Scientist: The target is an FHA domain-containing protein from Nocardioides, with this sequence: MSALVVEVDGRVLRLEGKQVYRIGRAIEADVVLTAGSVSRQHAELQASDYGWVLVDNGSQFGTYVDDERVTEYPIERRVTVRCGPPAPGATLAIIPAEEYDVAAATPVAPAAPPATASSPAAPSYVV

The starting binder is a nanobody, numbered sequentially along its chain: QVQLVESGGGLVQAGGSLRLSCAASGRTSSIRYMAWFRQAPGKEREFVAAVSFLGNTNYADSVKGRFTISRDNAKNTVFLQMNSLKPEDTAVYYCAAARRYVDVYRESNYDYWGQGTQVTVSS

Predicted starting complex, target first:
């Protein structure tokens, strides 16, 4: 049983323990989207023998990957998905948890400071 | 290239059944969907059913509950089981295949097409 990570509205959601996750405006969805152009039961993430699949549930305004309308899309790696029209639709990223966890663990050499050793802004995390 | 060959068409009385087959050959590893479309005389070609490499199916409303699309384990042959046939189902049935995960209902999204097989449903 593999987990998924969803990035939406500046939040990170970890989805685990289910075979189906619901995406839509309905408050009971696993990923709740608030844009009015999103259907109540817009799409699902379904577990299959081949991995996770995003499936459009007959949404009113469509589900899009790379601005192309899709009926289903396999989640083999990070995918940016749009539910509904470009504005006022909703955009989310869906990432296999293994990919997300590897990217978060990969160290990145820190950049040399430009002038001083300290920064007044919130520090950038460099891994 | 991919070649698609339909078979199983014929004449059947209303209420009867037929099973269509579509065999794909060539560079089939690129296929993501296989589908059936149909064209009655004097009408535009219309979507009937699709099955994805991932096993999901989609049907036109006019055939739901009567037609079943399926794929064999090798995933190079698609079948359309047509039950409770009506005269309105009379058409040339075309097999089609798409290389990308796209909107299955749009004819323009399909890259490969068979030559078609005639289905005639008499009253």
């Amino acid at each position: 049983m593999s987990a998924l990570v969803v990035e939406v509205d500046g939040r990170v959601l970890r989805l685990e323990g289910k075979q189906v996750y619901r995406i839509g405006r309905a408050i009971e969805a696993d990923v709740v989207l608030t844009a009015g152009s999103v259907s109540r039961q817009h799409a699902e993430l379904q577990a299959s023998d081949y991995g996770w699949v995003l499936v459009d549930n007959g949404s009113q305004f469509g589900t899009y990957v790379d601005d192309e309308r899709v009926t289903e899309y396999p989640i083999e790696r990070r995918v940016t998905v749009r539910c509904g029209p470009p504005a006022p639709g909703a955009t989310l990223a869906i990432i296999p948890a293994e990919e997300y966890d590897v990217a978060a663990a990969t160290p990145v050499a820190p950049a040399a400071p430009p002038a001083t050793a300290s920064s007044p802004a919130a520090p950038s995390y460099v891994v | 290239q991919v070649q698609l060959v339909e078979s199983g068409g014929g004449l059947v009385q209303a209420g009867g059944s037929l099973r269509l087959s579509c065999a794909a050959s060539g560079r089939t590893s690129s296929i993501r969907y296989m589908a059936w479309f149909r064209q009655a005389p004097g009408k535009e070609r219309e979507f009937v059913a699709a099955v994805s490499f991932l096993g999901n199916t989609n049907y036109a409303d006019s055939v739901k509950g009567r037609f079943t699309i399926s794929r064999d384990n090798a995933k190079n042959t698609v079948f359309l089981q047509m039950n409770s046939l009506k005269p309105e189902d009379t058409a040339v049935y075309y097999c089609a295949a798409a290389r990308r995960y796209v909107d299955v209902y749009r004819e323009s999204n399909y890259d490969y097409w068979g030559q078609g097989t005639q289905v005639t449903v008499s009253s």

Colleague: All the structures and binding effects we discuss are computed, not measured.

Scientist: The first round changes the binder's leucine 54 to threonine and valine 104 to isoleucine. How does that alter the interaction?

Colleague: The predicted interaction is diminished, so both mutations are dropped. Leu54, in CDR2, rests against the target's Tyr50, Val53 and Pro74, whereas the smaller, polar threonine only grazes Tyr50, Val53 and Glu72. In CDR3, Ile104 still touches target Thr71 but loses its backbone hydrogen bond there. Binder Tyr33 gains a bond to the target's Glu72 backbone, apparently too little compensation.

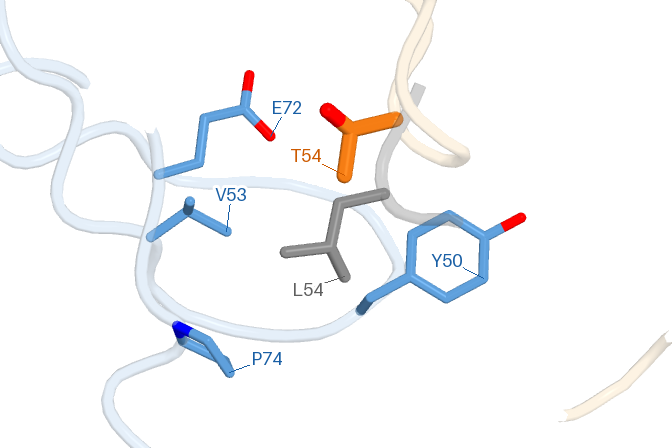
Leucine 54 (gray) to threonine (orange), with target Tyr50, Val53, Glu72 and Pro74 in blue. Dashes in these pictures mark polar contacts in a single prediction; a bond that most other predictions lack is treated as absent in the text.

Scientist: Is binding lower or higher after asparagine 56 to phenylalanine, in CDR2?

Colleague: Neither; it is predicted to be essentially the same, and Asn56 stays. The asparagine hydrogen-bonds to target Glu72. The ring gives up that bond but lies against Gln46, Val53, Val55 and Glu72 on the target's strands, which may be an even trade.

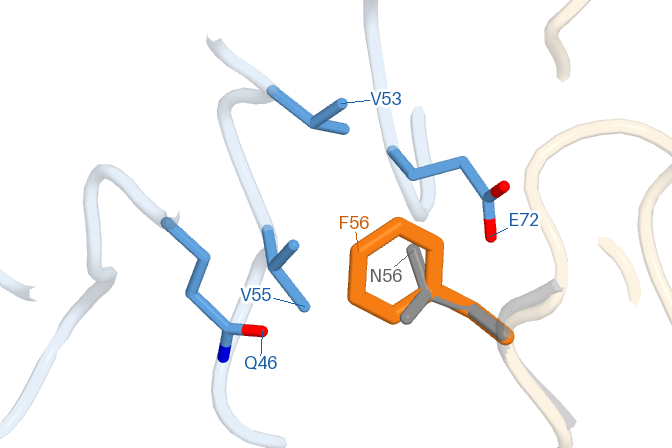
Asparagine 56 to phenylalanine, with target Gln46, Val53, Val55 and Glu72.

Scientist: What does aspartate 103 to glutamate, in CDR3, do to complex formation?

Colleague: It is predicted to leave it about the same, so Asp103 remains. Both residues lean on target Arg69 and share a backbone-to-backbone hydrogen bond with it, which need not depend on side-chain length.

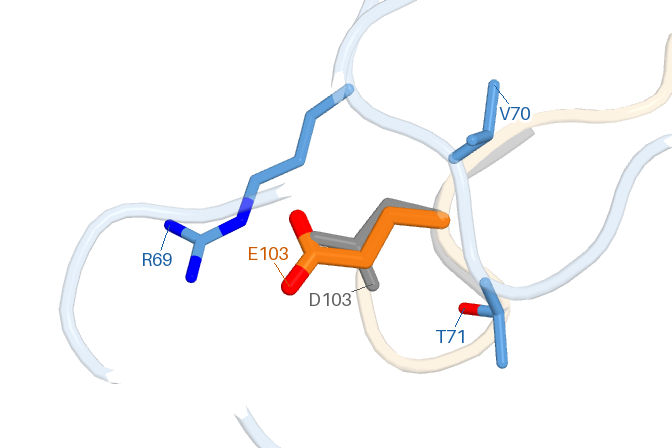
Aspartate 103 to glutamate, with target Arg69, Val70 and Thr71.

Scientist: How does valine 102 to leucine, next door, alter the interaction?

Colleague: The modelled interaction is enhanced, making this the best design so far. Valine only brushes the target loop from Glu68 to Thr71, while leucine settles against Glu68. Its longer reach probably explains the gain, even though binder Tyr33 stops packing against target Glu72.

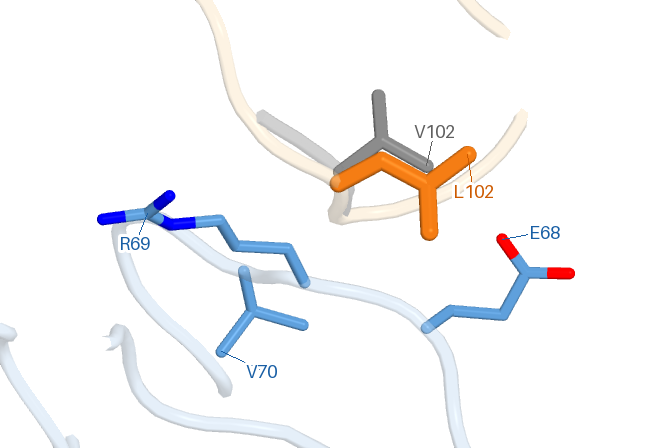
Valine 102 to leucine, with target Glu68, Arg69 and Val70.

Scientist: Is binding lower or higher after tyrosine 101 to leucine, also in CDR3?

Colleague: Far lower in the prediction, so Tyr101 is kept. Its ring lies against the target's Tyr73 and Pro74, and with leucine the binder cannot be placed reliably. Flat aromatic faces stack well against tyrosine and proline, so I infer that this patch needs one.

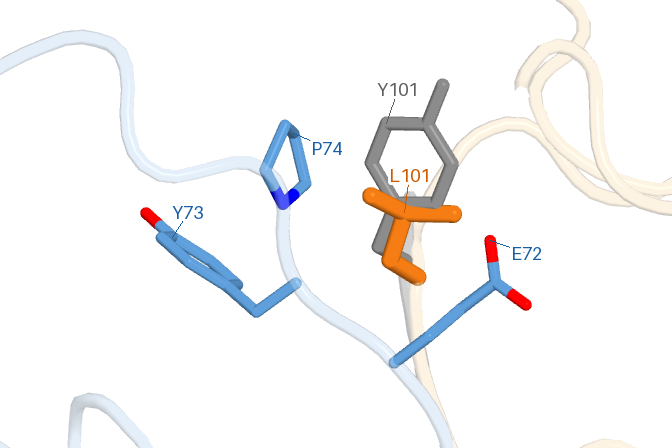
Tyrosine 101 to leucine, with target Glu72, Tyr73 and Pro74.

Scientist: What do you expect for complex formation with leucine 54 to isoleucine?

Colleague: It is predicted to be disfavoured, and Leu54 stays. Isoleucine keeps the target's Tyr50 and Val53 but exchanges Pro74 for Glu72. Threonine also loses Pro74, which suggests that a side chain branching close to the backbone fits this hydrophobic patch poorly.

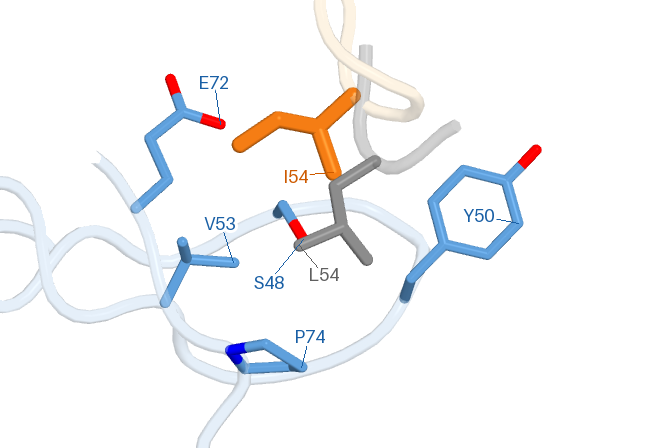
Leucine 54 to isoleucine, with target Tyr50, Val53, Glu72 and Pro74.

Scientist: How does arginine 100 to lysine, in CDR3, affect the interaction?

Colleague: The computed interaction is essentially unaltered, and Arg100 is retained. Arginine forms a salt bridge with target Glu68, while lysine finds no lasting partner. The bridge therefore seems to contribute little.

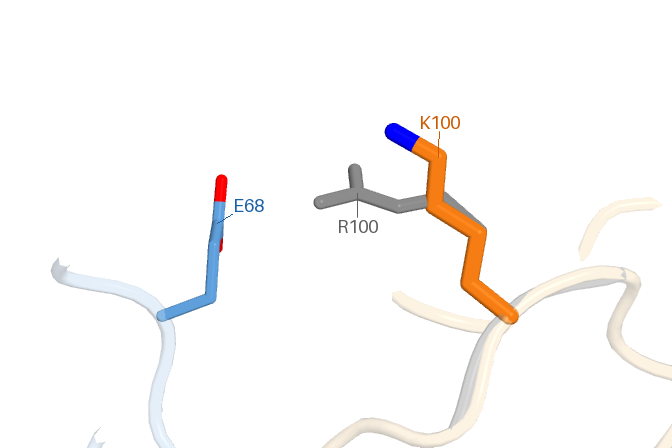
Arginine 100 to lysine, with target Glu68.

Scientist: This round pairs leucine 102 to tyrosine with aspartate 103 to glutamate. Does binding fall or rise?

Colleague: Predicted binding falls sharply, and neither is kept. Leu102 sits against target Glu68, and Asp103 engages target Arg69 and Thr71, but the variant has no trustworthy structure to compare. Since glutamate alone is tolerated in an earlier round, the bulky tyrosine is the likelier cause.

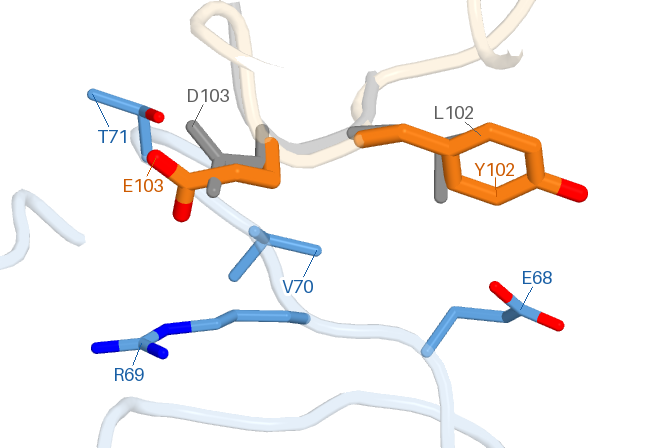
Leucine 102 to tyrosine and aspartate 103 to glutamate, with target Glu68, Arg69, Val70 and Thr71.

Scientist: What happens to complex formation with leucine 54 to phenylalanine plus tyrosine 101 to tryptophan?

Colleague: It is predicted to be favoured, and both join Leu102 in the best design so far. Phe54 preserves the contacts with target Tyr50, Val53 and Pro74. Trp101 covers target Glu72 as well as Tyr73 and Pro74, while binder Arg100 loses its salt bridge. Larger aromatic surfaces may cover these strands more fully, but neither mutation can be credited separately.

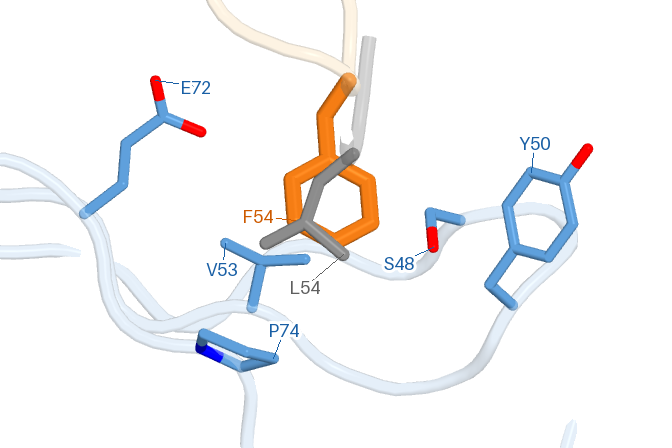
Leucine 54 to phenylalanine, with target Tyr50, Val53, Glu72 and Pro74.

Scientist: How do serine 52 to tyrosine and asparagine 56 to lysine, together in CDR2, alter the interaction?

Colleague: The predicted interaction is greatly diminished, so both are discarded. Ser52 and Asn56 each hydrogen-bond to target Glu72, and the variant finds no dependable placement. Because phenylalanine at 56 gives up its bond without apparent cost, I suspect crowding at 52, though lysine could contribute.

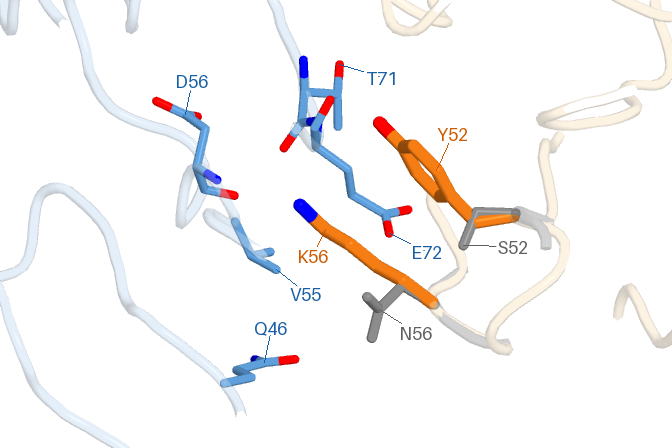
Serine 52 to tyrosine and asparagine 56 to lysine, laid onto the earlier design's pose, with target Gln46, Val55, Asp56, Thr71 and Glu72.

Scientist: Is binding lower or higher with valine 104 to isoleucine alone?

Colleague: It is predicted to be much the same, so Val104 stays. Both residues touch target Thr71 and bond to it through their backbone, and binder Tyr33 picks up packing and a hydrogen bond with target Glu72. This points to Thr54 as the first round's problem, although the surrounding design now differs.

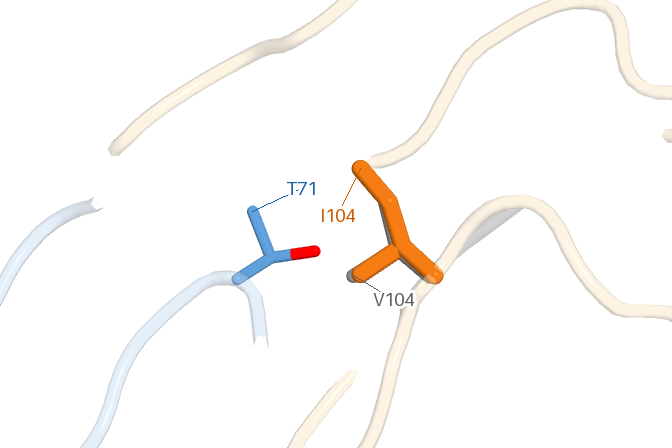
Valine 104 to isoleucine, with target Thr71.

Scientist: What is the forecast for the complex with serine 52 to asparagine and leucine 102 to phenylalanine?

Colleague: Its formation is predicted to be strongly disfavoured, and neither carries forward. Ser52's bond to target Glu72 and Leu102's fit against target Glu68 are both at stake, but the new arrangement is too uncertain to read. Either position may lack room for a larger residue.

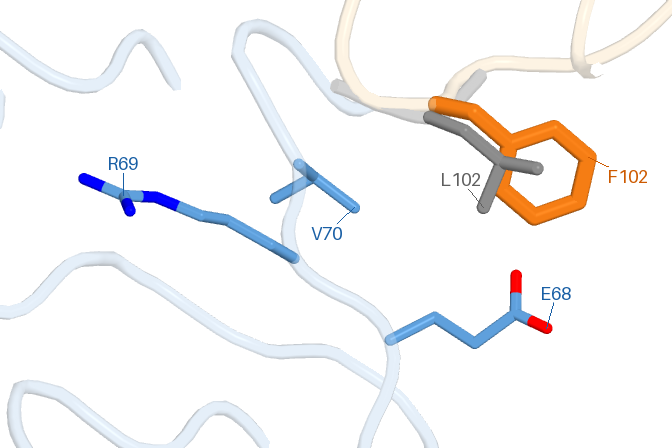
Leucine 102 to phenylalanine, with target Glu68, Arg69 and Val70.

Scientist: How does the interaction respond to phenylalanine 53 to tyrosine with tryptophan 101 to valine?

Colleague: The modelled interaction is much diminished, so the pair is set aside. Phe53, in CDR2, rests on target Tyr50, and Trp101 spans target Glu72 to Pro74. No reliable complex emerges after the change. Losing the ring at 101 is a plausible cause, as with leucine there, but the added hydroxyl at 53 is not tested alone.

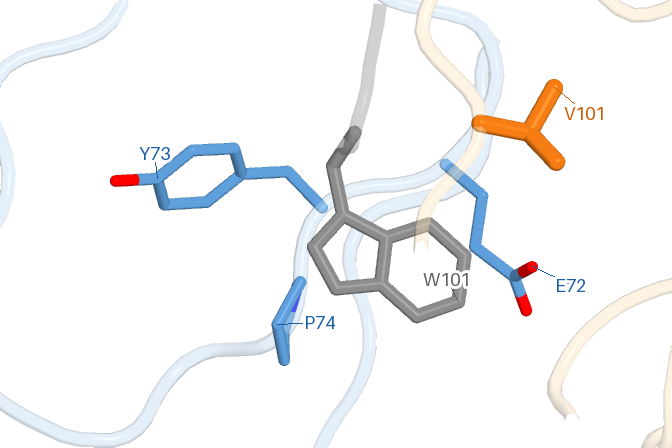
Tryptophan 101 to valine, with target Glu72, Tyr73 and Pro74.

Scientist: Is binding lower or higher after serine 52 to asparagine with aspartate 103 to asparagine?

Colleague: It is expected to be far lower, and both original residues stay. Ser52 bonds to target Glu72, while Asp103 lies against target Arg69, where its negative charge may help. The variant's contacts cannot be assigned with confidence. Three sharp losses now share a mutation at 52, which implicates that position without isolating it.

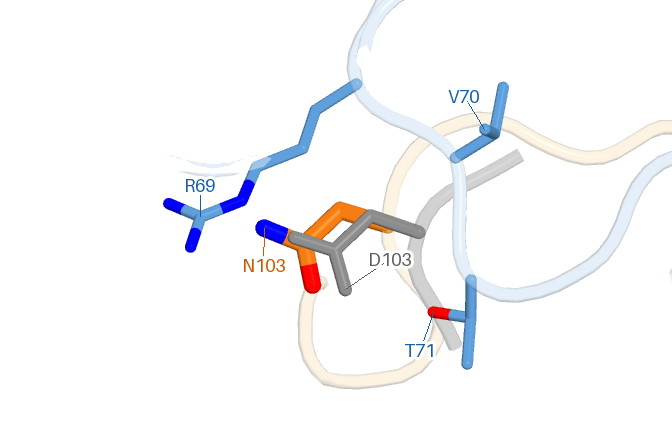
Aspartate 103 to asparagine, laid onto the earlier design's pose, with target Arg69, Val70 and Thr71.

Scientist: What does alanine 98 to leucine, in CDR3, do to complex formation?

Colleague: It is predicted to be favoured, giving a new best design so far. Neither residue makes sustained contact with the target, so direct contacts don't explain it. Binder Tyr33, in CDR1, gains packing against target Glu72 and a hydrogen bond to its backbone, but it does so with Ile104 too, without benefit. Leucine may instead steady the binder's own loops.

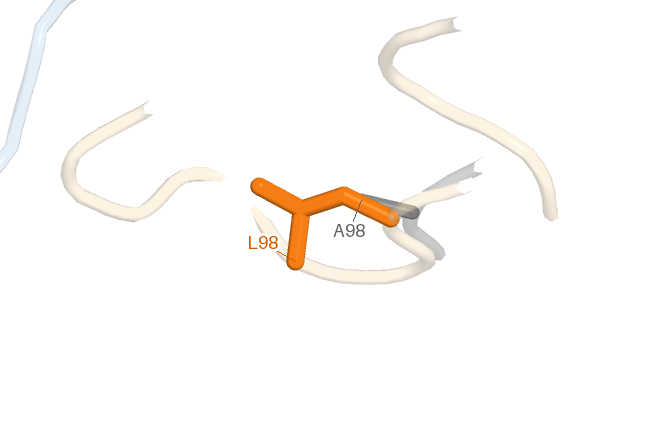
Alanine 98 to leucine, with no target residue close enough to be drawn.

Scientist: Which design is best overall?

Colleague: The one combining Phe54, Leu98, Trp101 and Leu102, which is predicted to bind far better than the start: QVQLVESGGGLVQAGGSLRLSCAASGRTSSIRYMAWFRQAPGKEREFVAAVSFFGNTNYADSVKGRFTISRDNAKNTVFLQMNSLKPEDTAVYYCAALRRWLDVYRESNYDYWGQGTQVTVSS

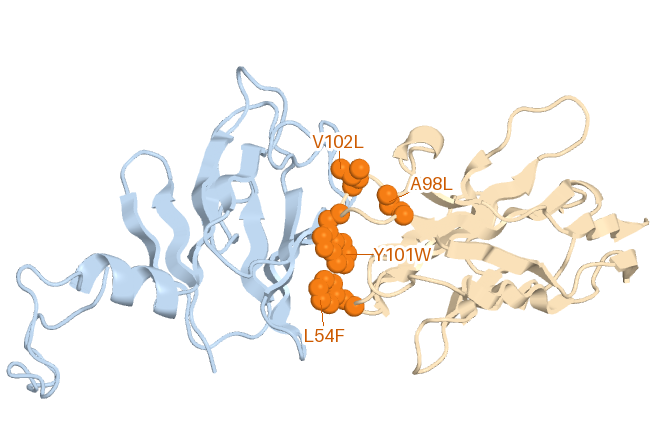
The whole final complex, with the target pale blue, the binder pale orange and side chains that differ from the start as orange spheres.

Scientist: So what does this target want from a binder?

Colleague: The predictions favour aromatic cover over its strands. In the confidently modelled final interface, binder Trp101 lies over target Glu72, Tyr73 and Pro74, binder Phe54 over target Tyr50, Val53 and Pro74, and binder Phe53 against target Tyr50. Target Glu72 takes hydrogen bonds from the binder's Tyr33, Ser52 and Asn56, and the small serine looks especially worth preserving.

Along the target's loop from Glu68 to Thr71, they favour leucine at binder position 102 and backbone hydrogen bonds from 103 and 104. Binder Arg100's salt bridge is present again in the final design but seems optional, while leucine at 98 appears to help indirectly. The predictions argue against aliphatic residues at 101 and early-branching ones at 54 and, less certainly because those mutations come in pairs, against rings at 102 or larger residues at 52.